Mutating a minibinder against a hemerythrin-like domain-containing protein

Target sequence: MTTAKQKDACDLLDADHKAVKKMFGEFEELTEARGNTREKKRALAEKICRELTVHTRIEEEIFYPGIRNAIRDELMMSEAEVEHESAKQLIAQIQAMEPGDAHYDAKVMVLGEYVDHHVKEERNEMFPKARATKVDLVKMRDALQARKEELMAEYEEKAAA

Starting binder sequence: SLFLFDDEFFDELADSFRDVRERFRREGFSRDEYLSRDVVRDFLRDFLRRNGYARFLDPDDDRLLKILRVFLRSVFR

All structures and binding effects here are computed predictions, not laboratory measurements.

Problem: Is the binder's Asp7 to His mutant predicted to bind more strongly or more weakly than the baseline, the best design so far?

Solution: More weakly, so the starting design remains the baseline. Asp7, in helix 1, forms a salt bridge with the target's Lys107. Histidine rests against the target's His103 instead and, being mostly neutral, probably cannot replace the charge pairing.

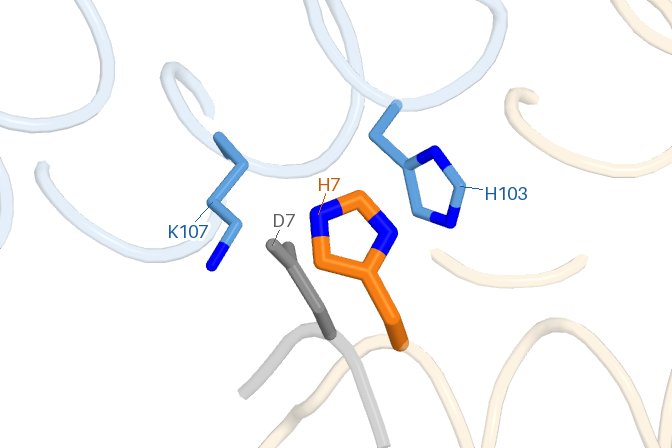
Asp7 to His beside His103 and Lys107, with the old side chain gray, the new one orange and target residues blue. Dashes in these pictures mark polar contacts in a single prediction; the text counts only contacts that most of the models share.

Problem: Is this binder improved by Val75 to Ile, in helix 4?

Solution: It appears not; predicted binding worsens, and Val75 stays. The larger isoleucine meets the target's Ala102, which valine only grazes. Elsewhere, the binder's Asp7 gains a hydrogen bond to the target's His103, while its Leu2 stops packing against the target's Tyr114. These mixed changes offer no clear explanation.

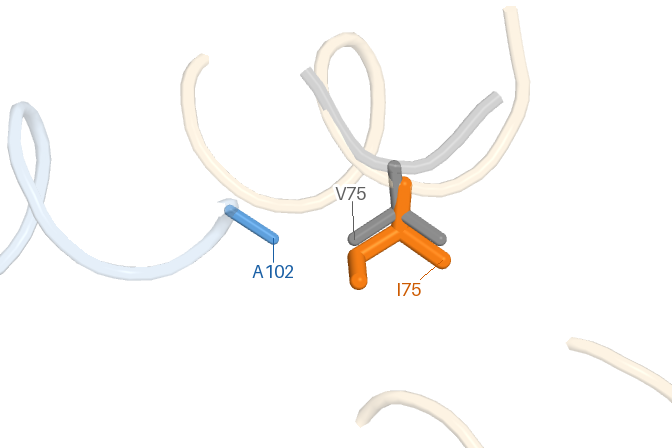
Val75 to Ile beside the target's Ala102.

Problem: Say whether Leu2 to Phe, Phe3 to His and Arg50 to Asp together raise predicted binding.

Solution: They do, and all three enter the baseline. In the N-terminal loop, Phe2 keeps leucine's packing and backbone hydrogen bond with the target's Tyr114 and also reaches its Glu113. His3 loses that position's backbone hydrogen bond to Tyr114, while position 50, in helix 3, has no lasting target contact either way. The broader ring at position 2 may help, but no mutation can be credited alone.

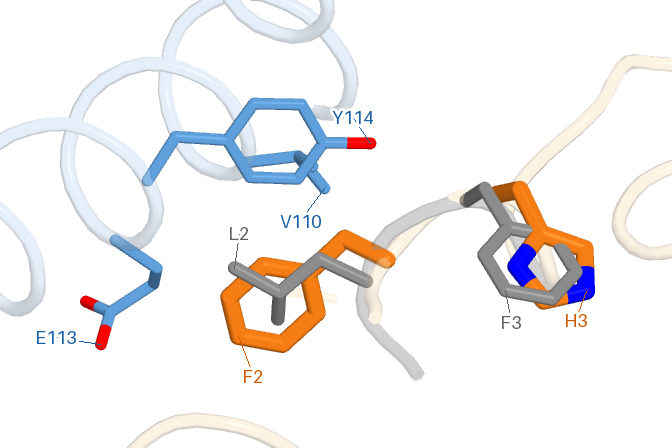
Leu2 to Phe and Phe3 to His near the target's Val110, Glu113 and Tyr114.

Problem: What does Phe71 to Thr, in helix 4, do to predicted affinity?

Solution: It reduces it sharply, so Phe71 stays. The ring lies against the target's Ala102 and His103, whereas threonine only brushes His103 and Ala106. A small polar side chain likely leaves this patch uncovered, and a new hydrogen bond from the binder's Ser74 to the Ala102 backbone does not compensate.

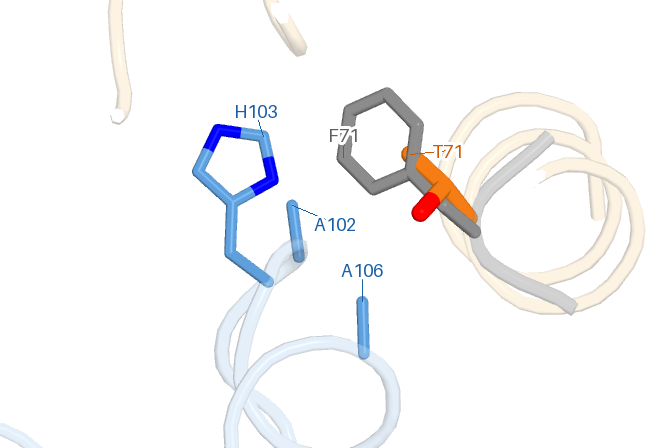
Phe71 to Thr near the target's Ala102, His103 and Ala106.

Problem: True or false: a mutant combining Phe5 to Tyr, Asp7 to Glu and Ser74 to Leu is predicted to outperform the baseline.

Solution: False, it underperforms and is set aside. The binder docks differently. Tyr5, in the N-terminal loop, spreads beyond the target's Val110 to Ser86, Leu90 and Tyr114, and Leu74, in helix 4, moves from the target's Ala102 to Ala106 and Met109. Glu7 keeps the negative charge but loses the Lys107 salt bridge. Wider contact need not mean a better fit.

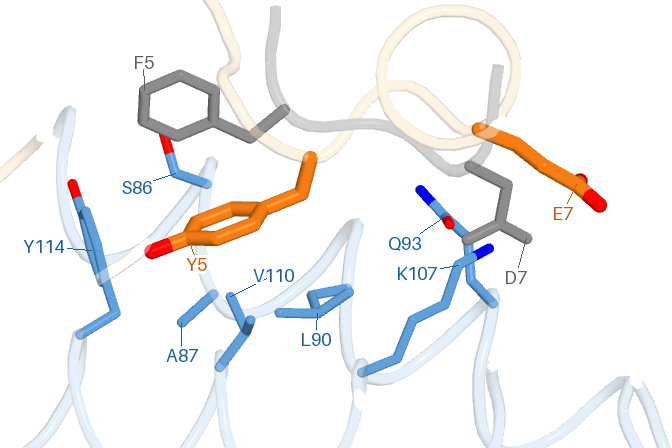
Phe5 to Tyr and Asp7 to Glu near the target's Leu90, Lys107 and Val110, with the old binder laid onto the new pose.

Problem: Classify predicted binding after Val70 to Tyr, in helix 4, as increased, decreased or unchanged.

Solution: Greatly decreased, so Val70 stays. Tyrosine retains valine's contacts with the target's Thr31 and Met109 and adds a hydrogen bond to its Asp105. However, the binder's Lys66 comes away from Met109, suggesting that the bulky ring disturbs the neighboring fit.

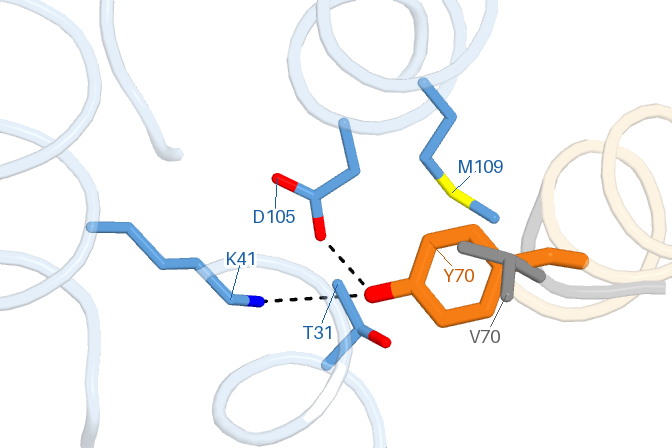
Val70 to Tyr near the target's Thr31, Asp105 and Met109.

Problem: Is the Lys66 to Glu mutant a stronger or weaker binder than the baseline in the model?

Solution: Much weaker, and it is dropped. From helix 4, Lys66 forms salt bridges with the target's Glu28 and Glu32 and lies against its Met109. Glutamate puts a negative charge beside those same acids, probably turning attraction into repulsion.

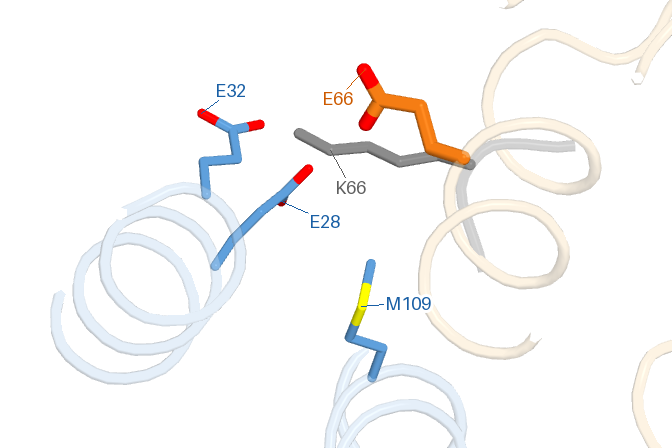
Lys66 to Glu near the target's Glu28, Glu32 and Met109.

Problem: Is the binder improved by combining Arg63 to Lys, Ile67 to Phe and Val70 to Asn, all in helix 4?

Solution: It appears not; predicted binding is far worse, and none is kept. In the baseline, Arg63 pairs with the target's Glu28 and Glu113, Ile67 nestles against its Ala106, Met109, Val110 and Glu113, and Val70 adjoins Met109. The mutant has no reliable docking position, so shorter reach at 63, bulk at 67 and polarity at 70 all remain possible causes.

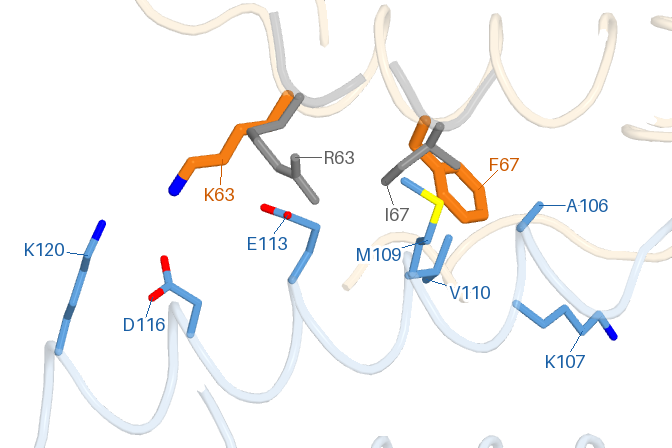
Ile67 to Phe and Arg63 to Lys near the target's Met109, Val110 and Glu113, with the mutant laid onto the earlier pose.

Problem: Say whether Phe2 to Leu, Arg63 to Phe and Phe71 to His together raise predicted binding.

Solution: They don't; they lower it greatly, and the baseline stands. The mutant cannot be placed on the target with confidence. It reverts position 2, removes the charge that pairs with the target's Glu28 and Glu113, and puts a more polar ring where Phe71 meets the target's Ala102 and His103. Their separate costs are unknown.

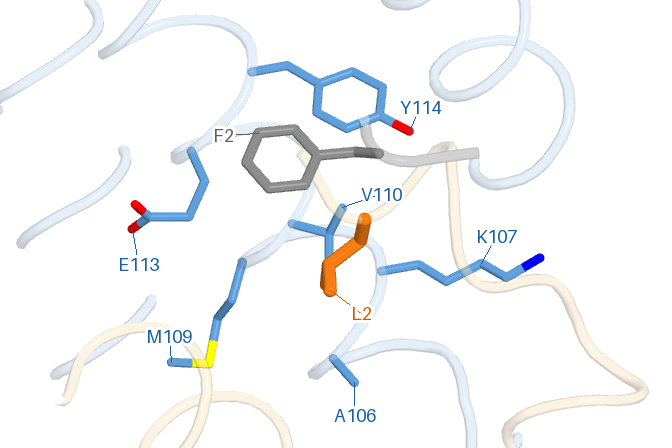
Phe2 to Leu near the target's Glu113 and Tyr114, with the mutant laid onto the earlier pose.

Problem: What does Ile67 to Leu do to predicted affinity?

Solution: It reduces it severely, so Ile67 stays. Its contacts with the target's Ala106, Met109, Val110 and Glu113 give way to an uncertain pose. Leucine is equally large and similarly hydrophobic but branches farther from the backbone, so this site seems to demand a particular shape.

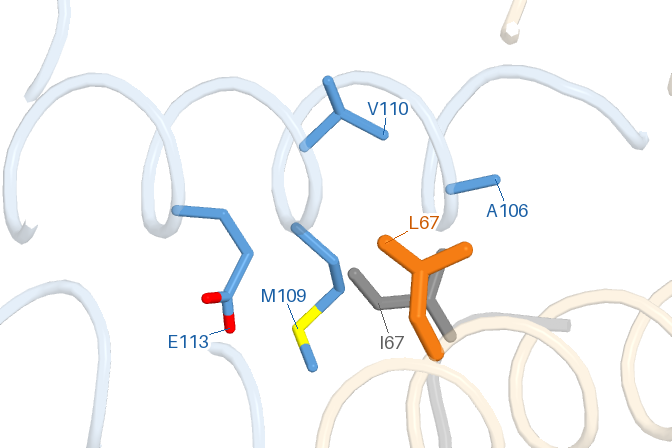
Ile67 to Leu near the target's Ala106, Met109, Val110 and Glu113.

Problem: True or false: a mutant with Asp7 to Trp, Asp11 to Leu and Lys66 to Asn would beat the baseline in predicted binding.

Solution: False, it falls far short and is discarded. In an altered pose, Trp7 lies against the target's Leu90, Lys107 and Val110, and Leu11, also in helix 1, touches the target's His103 without aspartate's hydrogen bond. The salt bridges from binder positions 7 and 66 vanish, and the added hydrophobic contact apparently cannot replace these polar links.

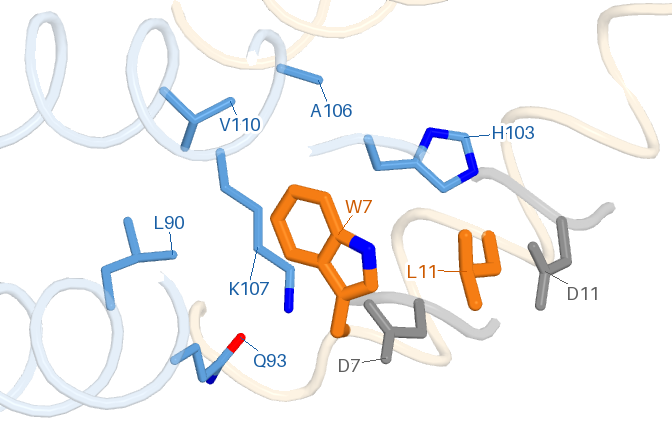
Asp7 to Trp and Asp11 to Leu near the target's Leu90, His103, Lys107 and Val110.

Problem: Classify the predicted effect of Lys66 to Leu on binding as increased, decreased or unchanged.

Solution: Strongly decreased, so Lys66 stays. The binder shifts, and leucine only skims the target's Glu113, abandoning Glu28, Glu32 and Met109. Since both a neutral and a negative replacement fare badly, the positive charge itself probably helps hold the binder in place.

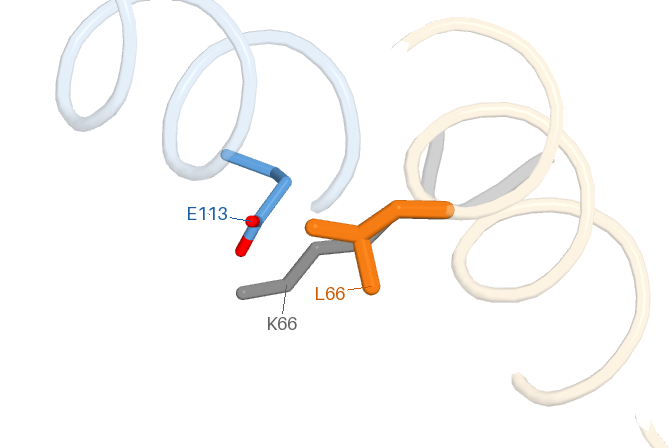
Lys66 to Leu beside the target's Glu113, with the old binder laid onto the new pose.

Problem: Is the Val70 to Thr mutant expected to bind more strongly or more weakly than the baseline?

Solution: More weakly, and it is not kept. Threonine resembles valine with a hydroxyl replacing one methyl group. It still meets the target's Met109 but loses Thr31. Together with the tyrosine result, this suggests that the site prefers a compact, nonpolar side chain.

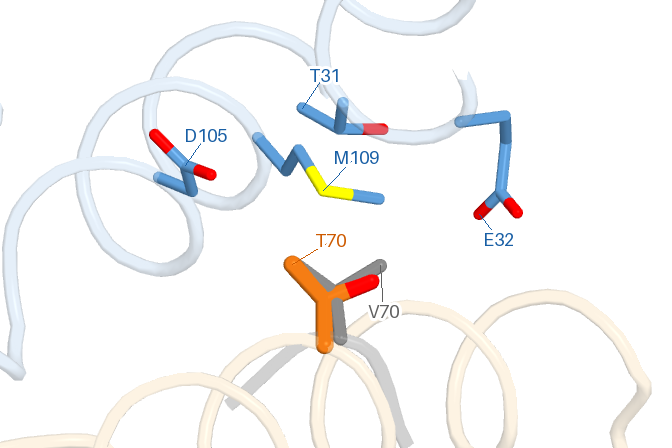
Val70 to Thr near the target's Thr31, Glu32, Asp105 and Met109.

Problem: Is this binder improved by Phe10 to Tyr, in helix 1?

Solution: It appears not; predicted binding worsens, and Phe10 stays. Phenylalanine covers the target's His103 and Ala106, while tyrosine keeps only His103. The added hydroxyl finds no hydrogen bond on the target and may push the ring off the nonpolar alanine.

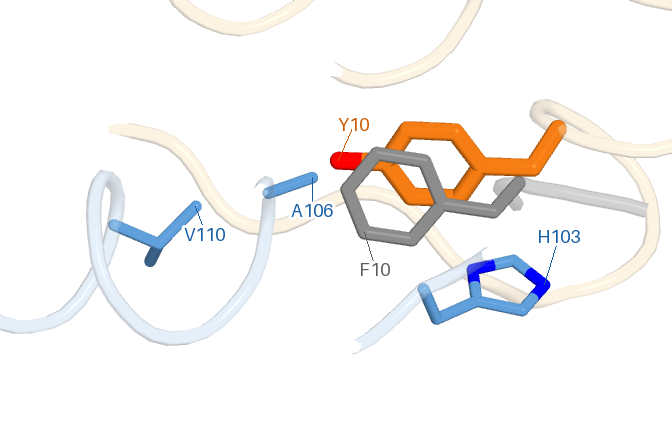
Phe10 to Tyr near the target's His103, Ala106 and Val110.

Problem: Say whether Phe5 to Ser, Asp11 to Glu and Arg63 to His together raise predicted binding.

Solution: They don't; it falls steeply, and the baseline stands. Ser5 leaves the target's Val110 for Leu90 and a backbone hydrogen bond to Lys107. Glu11 preserves the hydrogen bond to the target's His103. His63 hydrogen-bonds to the target's Glu113, but arginine's salt bridges are gone. Lost charge pairing and a less hydrophobic loop may both contribute.

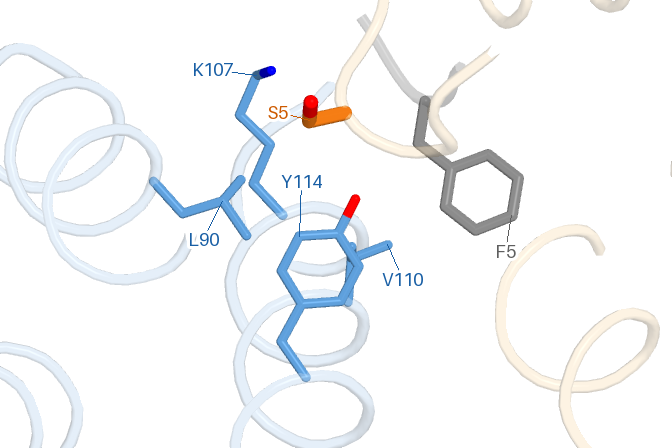
Phe5 to Ser near the target's Leu90, Lys107, Val110 and Tyr114.

Problem: What do Asp7 to Lys, Arg63 to Tyr and Lys66 to Asn together do to predicted affinity?

Solution: They reduce it, and none is kept. The binder repositions, with Tyr63 against the target's Tyr114 and His117, Lys7 scarcely reaching its Gln93 and Lys107, and Asn66 making no consistent contact. All three positions lose their salt bridges, a likely cost, though the contacts do not explain why the drop is milder than for Lys66 to Leu alone.

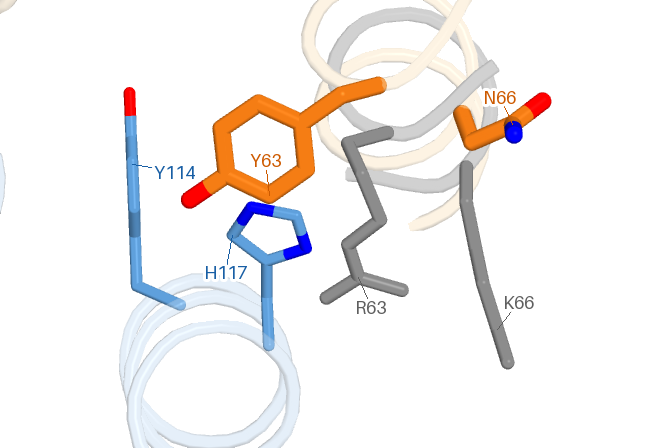
Arg63 to Tyr and Lys66 to Asn with the target's Tyr114 and His117, the old binder laid onto the new pose.

Problem: True or false: the Phe71 to Gln mutant is predicted to outperform the baseline.

Solution: False, it underperforms badly, so Phe71 stays. With flexible, polar glutamine replacing the ring against the target's Ala102 and His103, no dependable pose emerges. As with threonine, the loss of a broad hydrophobic face is the likely reason.

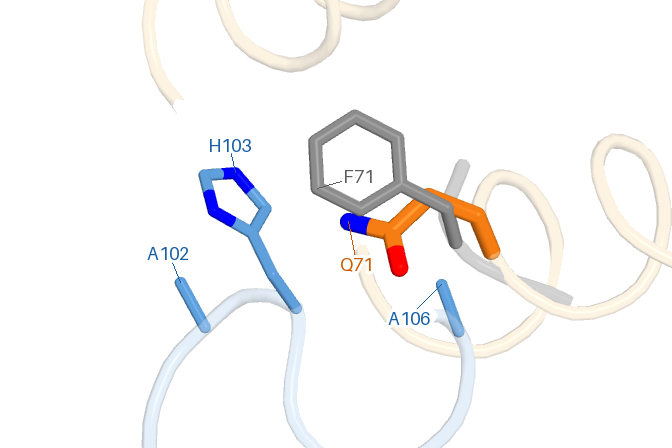
Phe71 to Gln near the target's Ala102, His103 and Ala106.

Problem: Classify predicted binding after Phe5 to Leu as increased, decreased or unchanged.

Solution: Increased, and Leu5 joins the baseline. Leucine packs against the target's Val110 just as phenylalanine does, and the binder's His3 now settles against the target's Tyr114. A smaller side chain that is still hydrophobic may let the loop sit more comfortably.

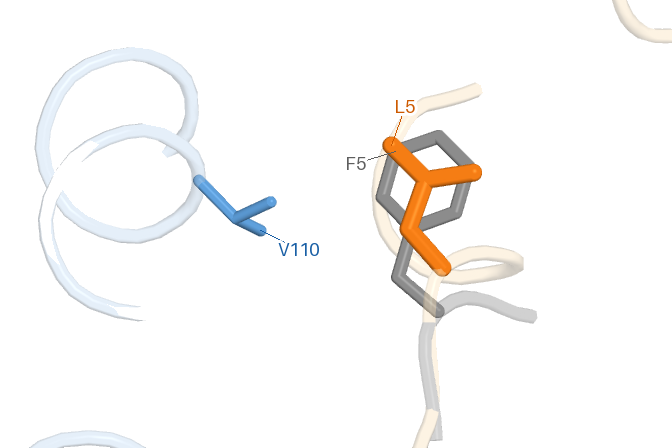
Phe5 to Leu beside the target's Val110.

The best design carries Leu2 to Phe, Phe3 to His, Phe5 to Leu and Arg50 to Asp. It has a confidently modelled interface and is predicted to bind far better than the starting design.

Final binder sequence: SFHLLDDEFFDELADSFRDVRERFRREGFSRDEYLSRDVVRDFLRDFLRDNGYARFLDPDDDRLLKILRVFLRSVFR

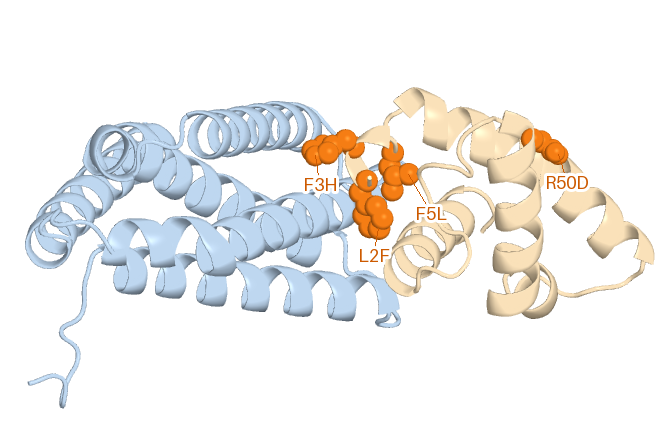
The final complex, with the target pale blue, the binder pale orange and side chains that differ from the start as orange spheres.

The predictions favor a closely fitted hydrophobic center on the target's Ala102, His103, Ala106, Met109 and Val110. The binder covers it with isoleucine at 67, compact valine at 70 and phenylalanine at 10 and 71. Around it, they favor complementary charges: the binder's Arg63 and Lys66 facing the target's Glu28, Glu32 and Glu113, and its Asp7 facing Lys107, with Asp11 hydrogen-bonding to the target's His103.

The gains come with changes to the binder's N-terminal loop, where Leu5 meets the target's Val110 and Phe2 and His3 meet Glu113 and Tyr114, though only Leu5 is tested alone. The predictions argue against giving up salt bridges, adding polarity at 10, 70 or 71, adding bulk at 70 or 75, and assuming that leucine can stand in for isoleucine at 67.